# Fitting a nanobody to a PBS lyase

A surface that mixes arginines with hydrophobic side chains and small polar groups poses a problem of balance. A binder must accommodate the charges, cover the nonpolar patches and replace the hydrogen bonds to water that it displaces. Here the surface belonged to a PBS lyase from Clostridiaceae, and the binder was a 125-residue nanobody. All structures and binding outcomes below came from computation, not experiment.

Target sequence: MKKLTWSQIEEMSDTEITYLLYLEGKDIKTICRIRGIDRVDAERHIIEGKIKYRIFEGTKNTEDIVKRLLRCHKDERQNALKIMGTQDIKKLERYALENLYTSTRDECLFYIWLLGEIKSKDAVQAIITFLRCRDGNIKRICCSALGKIGDLRAEDSLILCLDENRTQIKEYAIKALGRIKSKKALERLKKISLDENERDYIKRLQILPLMR

Starting nanobody: QVQLVESGGGLVQTGGSLRLSCAASGRTSSIAAMGWFRQAPGKEREFVSSIDLSDGDTFYANSVKGRFTISRDNAKNTVYLQMNSLKAEDTAVYYCAAAYISVVEEDLRAFYVYWGQGTQVTVSS

Predicted complex (target, then binder):
């Protein structure tokens, strides 16, 4: 395991050097001057350093990475996925699929979000099953993930979500059907847009499939 | 890390009543639903009833609707199954189960993580 120290500067990347200055308490303006980089690049280096050294460094297995990611904000999770290699993404995918049904609510939300972000086609059937849960946040993240994956196997299940009384879930289902470019949904979406009892913002969302 | 203990089973005549109890202990704060399943000899384990622990909504298999009532005591972490008008077909081992996630109407067995040992209910005809 590598610790960041100035004694190892010749082995350190540009990102690691910038991150070490940050750990020493230098402000962003000072870092930019020392490194000869602009603010956007300095901030990117600091974010990457935080991801590498707070999330990944010292982890021994996929479970450790998952525990650290669960404590992160959404933006940190997204950044972590961007820097992970293909094999580590496959390990996360397998771990999420193996643990999805035994997960707590917060773990479930994380796993379904993750499977959507990595566009896991292997997850489609499991996410469809989770549309049957009562928790509104789980149902919304399922719709979002299925839309990101873009697999037409979700089409019929997403169309059933259009019967949902909770308007936020209906909104997410409409967006997901637009993302997967569902031709089957167009008749139901047209009926919703013509329903005088339907809320105006739901009706405006129906333009999305026509605007693709 | 959640333990479920059933009680209240026994022998009863057709038309009779029994009340099953299931006490949950351990790290119960994340449990969103509890329910009952049963397994008759030579048959697969089947859903009987469930209750959402947050809002108290209940779900029943068609074969027990109108005869069985599920209820809860959240202060005791306990769920009850009142079984009335018992039939010979109700003879089975009854299992208490708990889930982190509550599901809509139908019970999906895959969501139930914790299971009790079971309690025998025998309905003599």
């Amino acid at each position: 395991m590598k610790k960041l120290t100035w004694s190892q500067i010749e082995e350190m990347s540009d990102t690691e050097i910038t991150y070490l200055l940050y750990l020493e308490g230098k402000d962003i303006k000072t870092i930019c001057r020392i490194r000869g980089i602009d603010r956007v690049d300095a901030e990117r280096h600091i974010i990457e350093g935080k991801i590498k050294y707070r999330i990944f460094e010292g982890t021994k297995n996929t479970e450790d990475i998952v525990k650290r990611l669960l404590r992160c904000h959404k933006d940190e999770r997204q950044n972590a996925l961007k820097i992970m290699g293909t094999q580590d993404i496959k390990k996360l995918e397998r771990y999420a699929l193996e643990n999805l049904y035994t997960s707590t609510r917060d773990e479930c939300l994380f796993y379904i979000w993750l499977l959507g972000e990595i566009k896991s086609k292997d997850a489609v059937q499991a996410i469809i099953t989770f549309l049957r849960c009562r928790d509104g946040n789980i149902k919304r993240i399922c719709c979002s993930a299925l839309g990101k994956i873009g697999d037409l196997r979700a089409e019929d299940s997403l169309i059933l979500c259009l019967d949902e009384n909770r308007t936020q879930i209906k909104e997410y289902a409409i967006k997901a059907l637009g993302r997967i470019k569902s031709k089957k949904a167009l008749e139901r979406l047209k009926k919703i847009s013509l329903d005088e009892n339907e809320r105006d913002y739901i009706k405006r969302l129906q333009i999305l499939p026509l605007m693709r | 890390q959640v333990q479920l203990v059933e009680s209240g089973g026994g022998l009863v005549q057709t038309g009779g009543s029994l009340r099953l109890s299931c006490a949950a202990s351990g790290r119960t704060s994340s449990i969103a639903a509890m329910g009952w399943f049963r397994q008759a000899p030579g048959k697969e384990r089947e859903f009987v009833s469930s209750i959402d622990l947050s809002d108290g909504d209940t779900f029943y298999a068609n074969s027990v609707k109108g005869r069985f009532t599920i209820s809860r005591d959240n202060a005791k972490n306990t769920v009850y199954l009142q079984m009335n008008s018992l039939k010979a077909e109700d003879t089975a081992v009854y299992y208490c189960a708990a889930a982190y996630i509550s599901v809509v109407e139908e019970d999906l067995r895959a969501f139930y993580v914790y299971w009790g040992q079971g309690t025998q209910v025998t309905v003599s005809s």

Numbering is sequential along each chain, without an antibody scheme. The nanobody's CDR2 loop gathered around target Arg134, while CDR3 spanned several helical and loop residues. Every mutation was made in the binder, on the best design so far, called the parent sequence.

## Aspartate in place of Glu106

Glu106, in CDR3, had no steady contact with the target. Following the mutation, the complex showed essentially unchanged predicted binding. The shorter acid made no lasting contact either. Binder Ile101 and Phe111 reached target Cys133, but without evident benefit, and the parent sequence was retained.

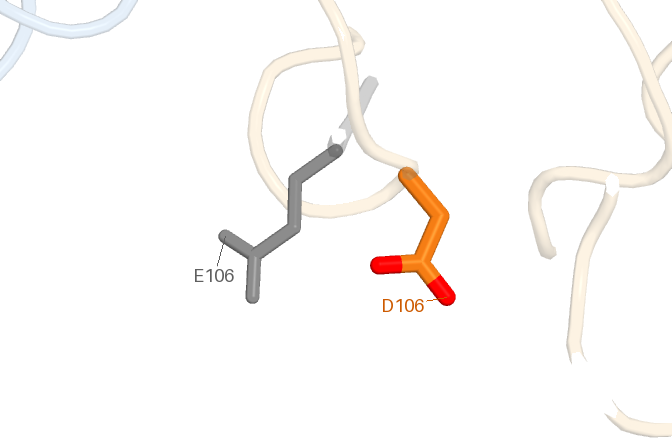
Aspartate in place of Glu106, with the old binder overlaid on the new pose and no target residue near enough to draw; close-ups show old side chains in gray, new ones in orange and target residues in blue. Throughout, dashed lines are the polar contacts of just the one model drawn; some don't hold up in repeat predictions, and the text doesn't count them.

## Glutamine in place of Val113

Val113, late in CDR3, packed against target Thr102. The variant was predicted to bind more weakly than the parent sequence and was discarded. It had no reliable pose, so one can only infer that a longer, polar side chain suited this contact poorly.

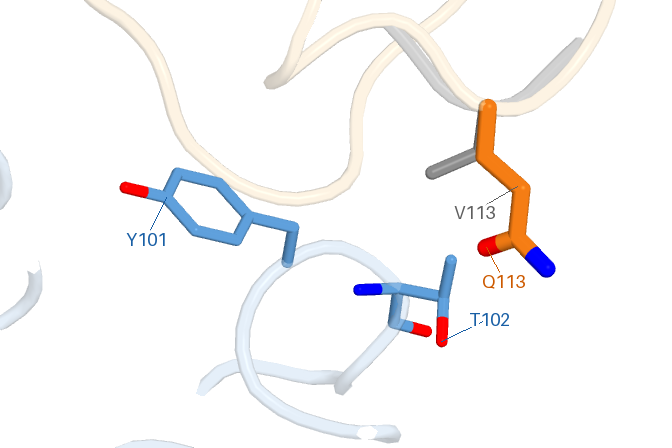
Glutamine in place of Val113, beside target Tyr101 and Thr102.

## Tyrosine in place of Val104

Val104 of CDR3 rested against target Arg134. The tyrosine variant was expected to bind about as strongly. It touched target Cys133 and Arg134, and hydrogen-bonded to Arg166 and, backbone to backbone, to Arg132. The added contacts brought no net advantage, and valine stayed.

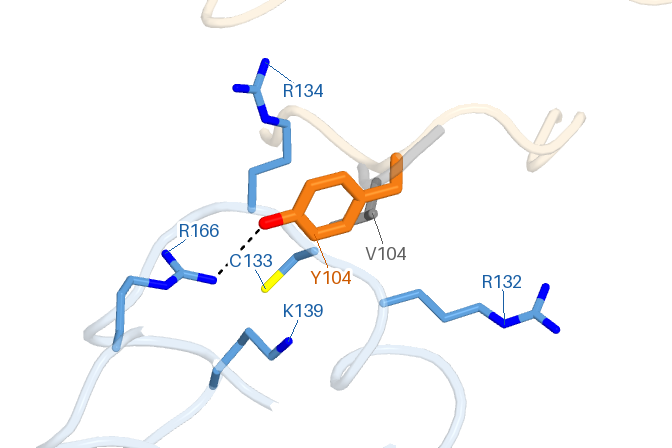
Tyrosine in place of Val104, with target Arg132, Cys133, Arg134 and Arg166.

## Aspartates in place of Tyr100 and Ser102

In CDR3, Tyr100 lay across target Thr102, Ser103 and Thr104, while Ser102 shared a backbone hydrogen bond with target Arg134. The pair was strongly unfavorable for predicted binding and was dropped. No dependable pose emerged. Burying carboxylates may have been costly, but neither mutation could be blamed separately.

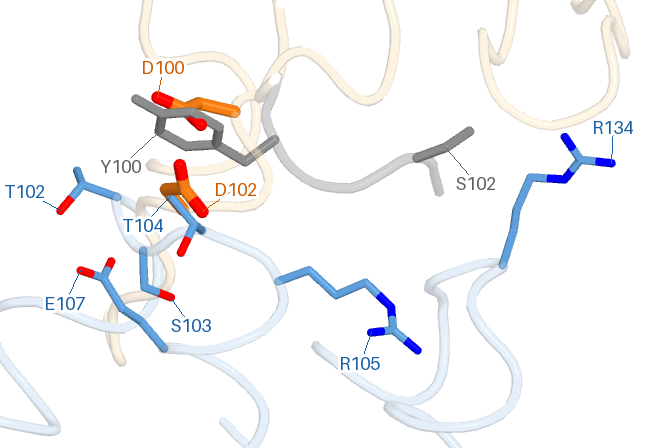
Aspartates in place of Tyr100 and Ser102, overlaid on the earlier pose near target Thr102, Ser103, Thr104 and Arg134.

## Tyrosine in place of Phe59, aspartate in place of Phe111

Phe59 of CDR2 leaned on target Arg134, and Phe111 of CDR3 covered target Tyr101, Thr129 and Phe130. With both mutations, the modelled hold on the target loosened greatly, and the design was rejected. Its pose was uncertain. Trading an aromatic ring for a charge on a largely nonpolar patch seemed the likelier cause, although it was not tested alone.

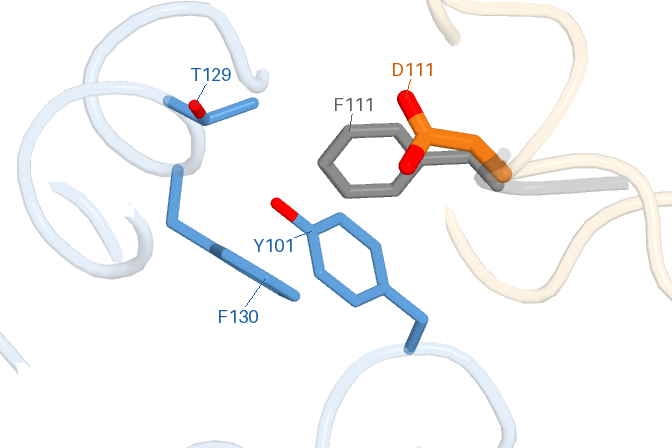
Aspartate in place of Phe111, overlaid on the earlier pose by target Tyr101, Thr129 and Phe130.

## Aspartate in place of Tyr100, threonine in place of Ser102

These mutations again altered the residue covering target Thr102 to Thr104 and the one hydrogen-bonded to target Arg134. The prediction was a large loss of binding, with no trustworthy pose, and the parent sequence stood. Both designs carrying Asp100 had fared badly, which cast suspicion on that charge without isolating it.

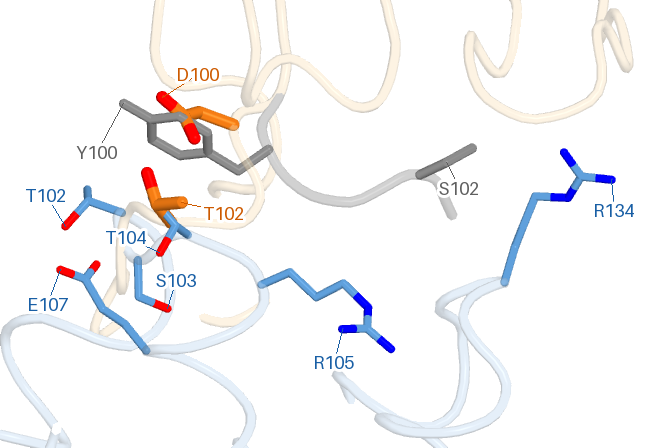
Aspartate in place of Tyr100 and threonine in place of Ser102, overlaid on the earlier pose near target Thr102, Ser103, Thr104 and Arg134.

## Asparagine in place of Tyr100, proline in place of Val103

Tyr100 covered target Thr102 to Thr104, and Val103, also in CDR3, touched target Cys133. Following these mutations, the complex showed improved predicted binding, and the design became the parent sequence. The neutral amide of Asn100 hydrogen-bonded to the backbone of target Thr102 and Ser103. Pro103 only grazed the target, but binder Ile101, Val104 and Phe111 now met Cys133. Either the hydrogen bonds or a stiffer loop could have helped.

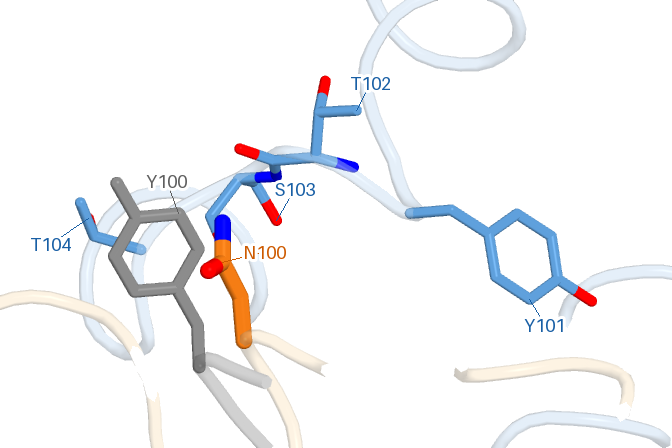
Asparagine in place of Tyr100, beside target Thr102, Ser103 and Thr104.

## Glutamate in place of Asp57, aspartate in place of Ser102

Both residues lay against target Arg134, Asp57 of CDR2 forming a salt bridge and Ser102 a backbone hydrogen bond. Compared with the parent sequence, the variant was computed to bind more weakly and was set aside. Both new acids formed salt bridges with Arg134, but binder Asp52 and Asp55 already served that arginine, so the negative charge may have been excessive.

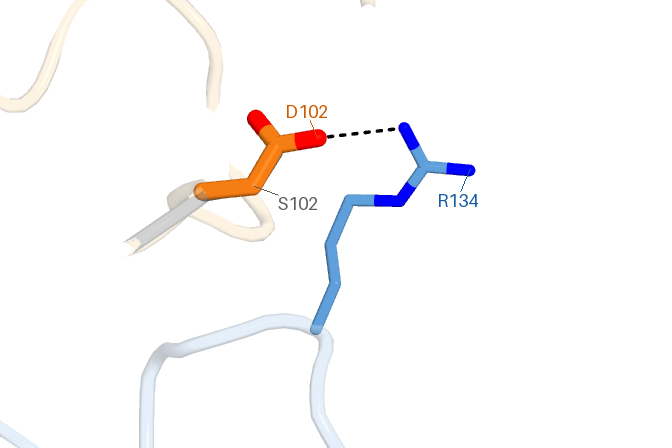
Aspartate in place of Ser102, next to target Arg134.

## Lysine in place of Asp57

Asp57 packed against target Arg134 and paired with its charge. The lysine variant was predicted to bind more strongly and became the parent sequence. Lys57 still lay against the arginine but had no salt bridge. The contacts did not explain the gain, though lysine might have eased repulsion among the clustered CDR2 acids.

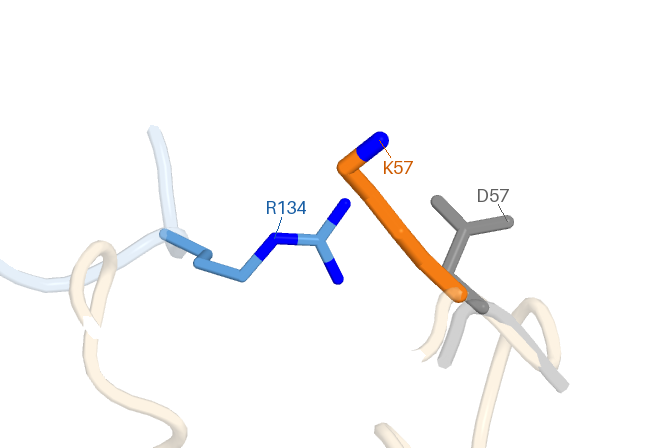
Lysine in place of Asp57, next to target Arg134.

## Histidine in place of Phe59, alanine in place of Leu108

Phe59 touched target Arg134, and Leu108 of CDR3 touched target Arg132. Together the mutations were roughly neutral for predicted binding and were not kept. Neither new residue held a steady contact, and binder Lys57 sat close to the like charge of Arg134. Both original contacts appeared dispensable.

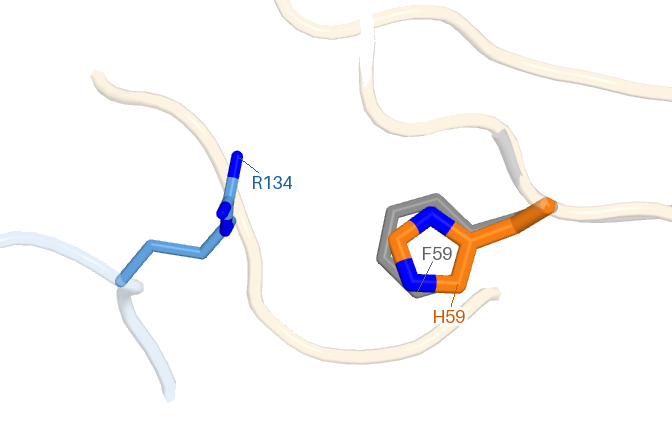
Histidine in place of Phe59, near target Arg134.

## Valine in place of Pro103

Pro103 only brushed target Arg132, Cys133 and Arg134. With the original valine restored, the modelled hold loosened, so proline stayed. Valine packed against Cys133, but binder Phe111 lost its contact there. This reversal isolated a contribution from proline, which probably acted by shaping the loop.

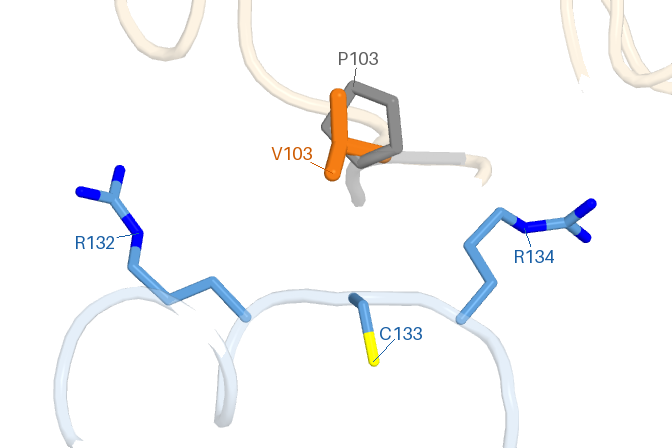
Valine in place of Pro103, with target Arg132, Cys133 and Arg134.

## Histidine in place of Asn100

Asn100 hydrogen-bonded to the backbone of target Thr102 and Ser103. The predicted result was no appreciable change in binding, and asparagine was retained. Histidine instead packed on target Ser103 and Thr104, while binder Val113 lost touch with target Tyr101. Packing could apparently substitute for the hydrogen bonds.

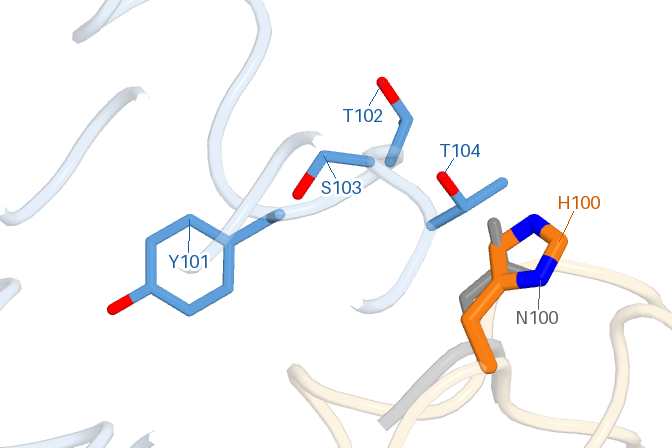
Histidine in place of Asn100, beside target Thr102, Ser103 and Thr104.

## Glutamate in place of Ser102

Ser102 lay against target Arg134 and hydrogen-bonded to its backbone. Following the mutation, the complex showed impaired predicted binding, and serine stayed. Glutamate preserved those contacts and added a salt bridge, but binder Asp52, Lys57 and Phe59 no longer packed on the arginine. The new acid may have drawn it away from CDR2.

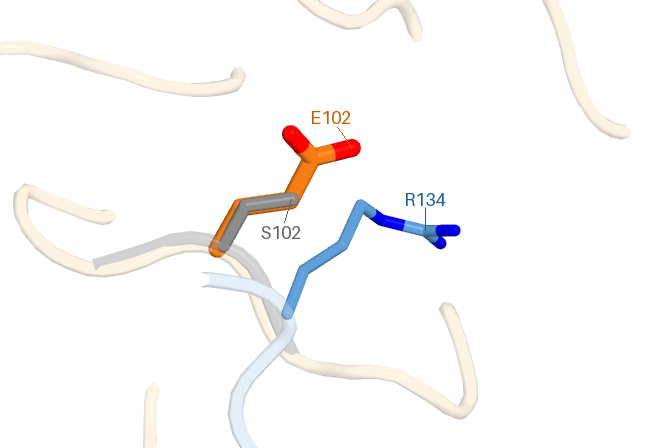
Glutamate in place of Ser102, next to target Arg134.

## Asparagine in place of Leu108

Leu108 rested on target Arg132. The variant and the parent sequence were predicted to bind about equally, so leucine remained. Asparagine made only glancing contact with target Thr129 and Arg132, and binder Lys57 again approached the positive charge of Arg134. As with alanine, removing leucine seemed to cost little.

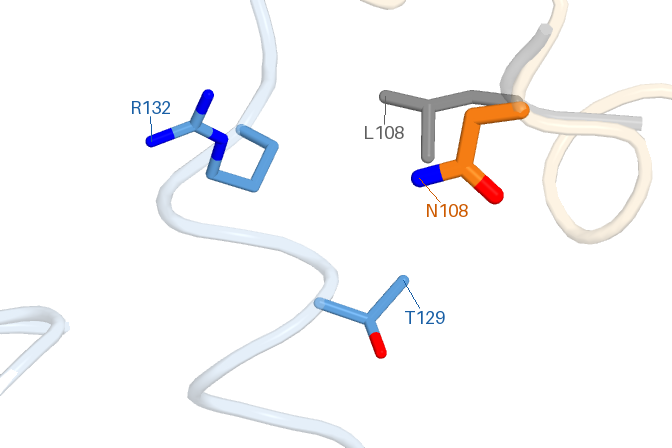
Asparagine in place of Leu108, near target Thr129 and Arg132.

## Asparagine in place of Ile101

Ile101 of CDR3 nestled among target Cys108, Phe130, Cys133 and Ile138. The asparagine variant was expected to bind less strongly and was discarded. It reached only Phe130 and Cys133. A polar amide probably filled this hydrophobic pocket poorly while paying to shed its water.

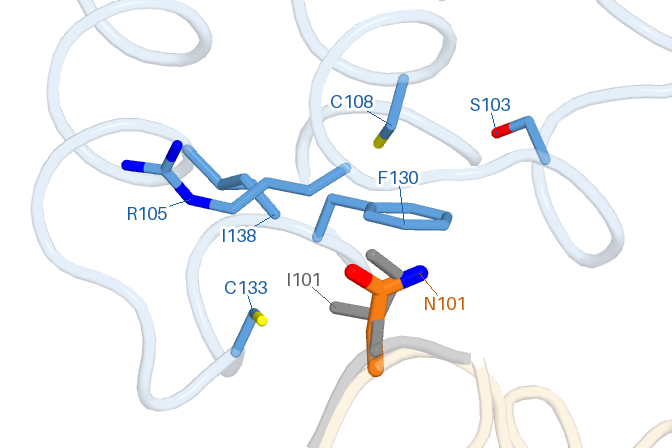
Asparagine in place of Ile101, among target Cys108, Phe130, Cys133 and Ile138.

## Tyrosine in place of Asp52

Asp52 of CDR2 packed against target Arg134 and formed a salt bridge with it. Tyrosine was unfavorable for predicted binding and was not adopted. It touched the arginine without the salt bridge; binder Lys57 and Phe59 lost their packing there, and binder Ile101 lost target Cys108. Both the missing charge and the added bulk may have mattered.

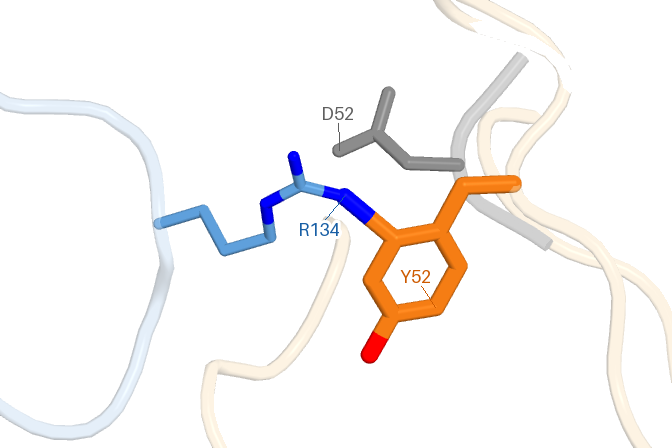
Tyrosine in place of Asp52, next to target Arg134.

## Alanine in place of Val104

Val104 by now packed on target Arg132, Cys133 and Arg134 and shared a backbone hydrogen bond with Arg132. With alanine, the modelled hold tightened, and the mutation was kept. The hydrogen bond and the contacts with Cys133 and Arg134 survived, while binder Phe59 left Arg134. A methyl group may have let the loop settle more easily, although tyrosine's earlier neutrality argued against a simple size rule.

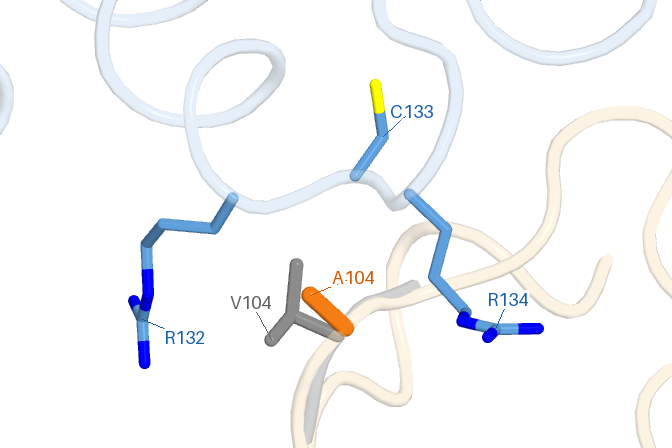
Alanine in place of Val104, with target Arg132, Cys133 and Arg134.

## What the target wanted

The best design carried Lys57, Asn100, Pro103 and Ala104. It was predicted to bind far better than the starting nanobody, with a confidently modelled interface.

Final nanobody: QVQLVESGGGLVQTGGSLRLSCAASGRTSSIAAMGWFRQAPGKEREFVSSIDLSDGKTFYANSVKGRFTISRDNAKNTVYLQMNSLKAEDTAVYYCAAANISPAEEDLRAFYVYWGQGTQVTVSS

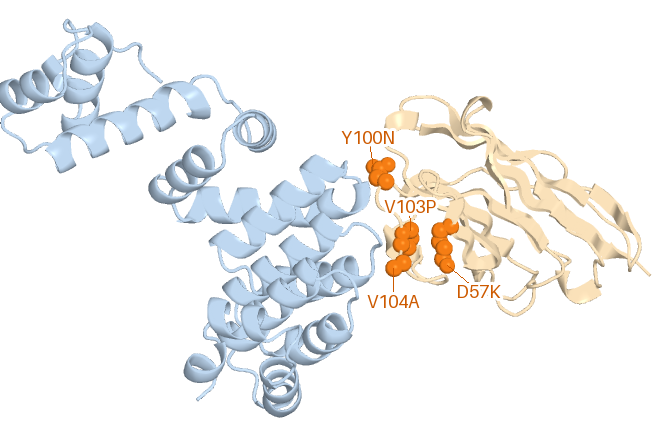
The final complex, with the target in pale blue, the binder in pale orange and the mutated side chains as orange spheres.

The predictions favored hydrophobic binder residues over the nonpolar surface: Ile101 in the pocket by target Phe130 and Ile138, Val113 against target Tyr101 and Thr102 and, less certainly, Phe111 over target Thr129 to Cys133. They favored proline at binder position 103 and alanine at 104, with the backbones of Ser102 and Ala104 bonded to target Arg134 and Arg132. Asparagine or histidine suited binder position 100, while Phe59 and Leu108 seemed to contribute little.

In the final model, binder Asp52 and Asp55 paired with target Arg134, and binder Glu105 with target Arg132. More acid was not better, since lysine surpassed aspartate at binder position 57. The predictions argued against acids at binder position 102 and probably at 100 and 111, polar amides at 101 and 113, and replacing Asp52 with a bulky neutral ring.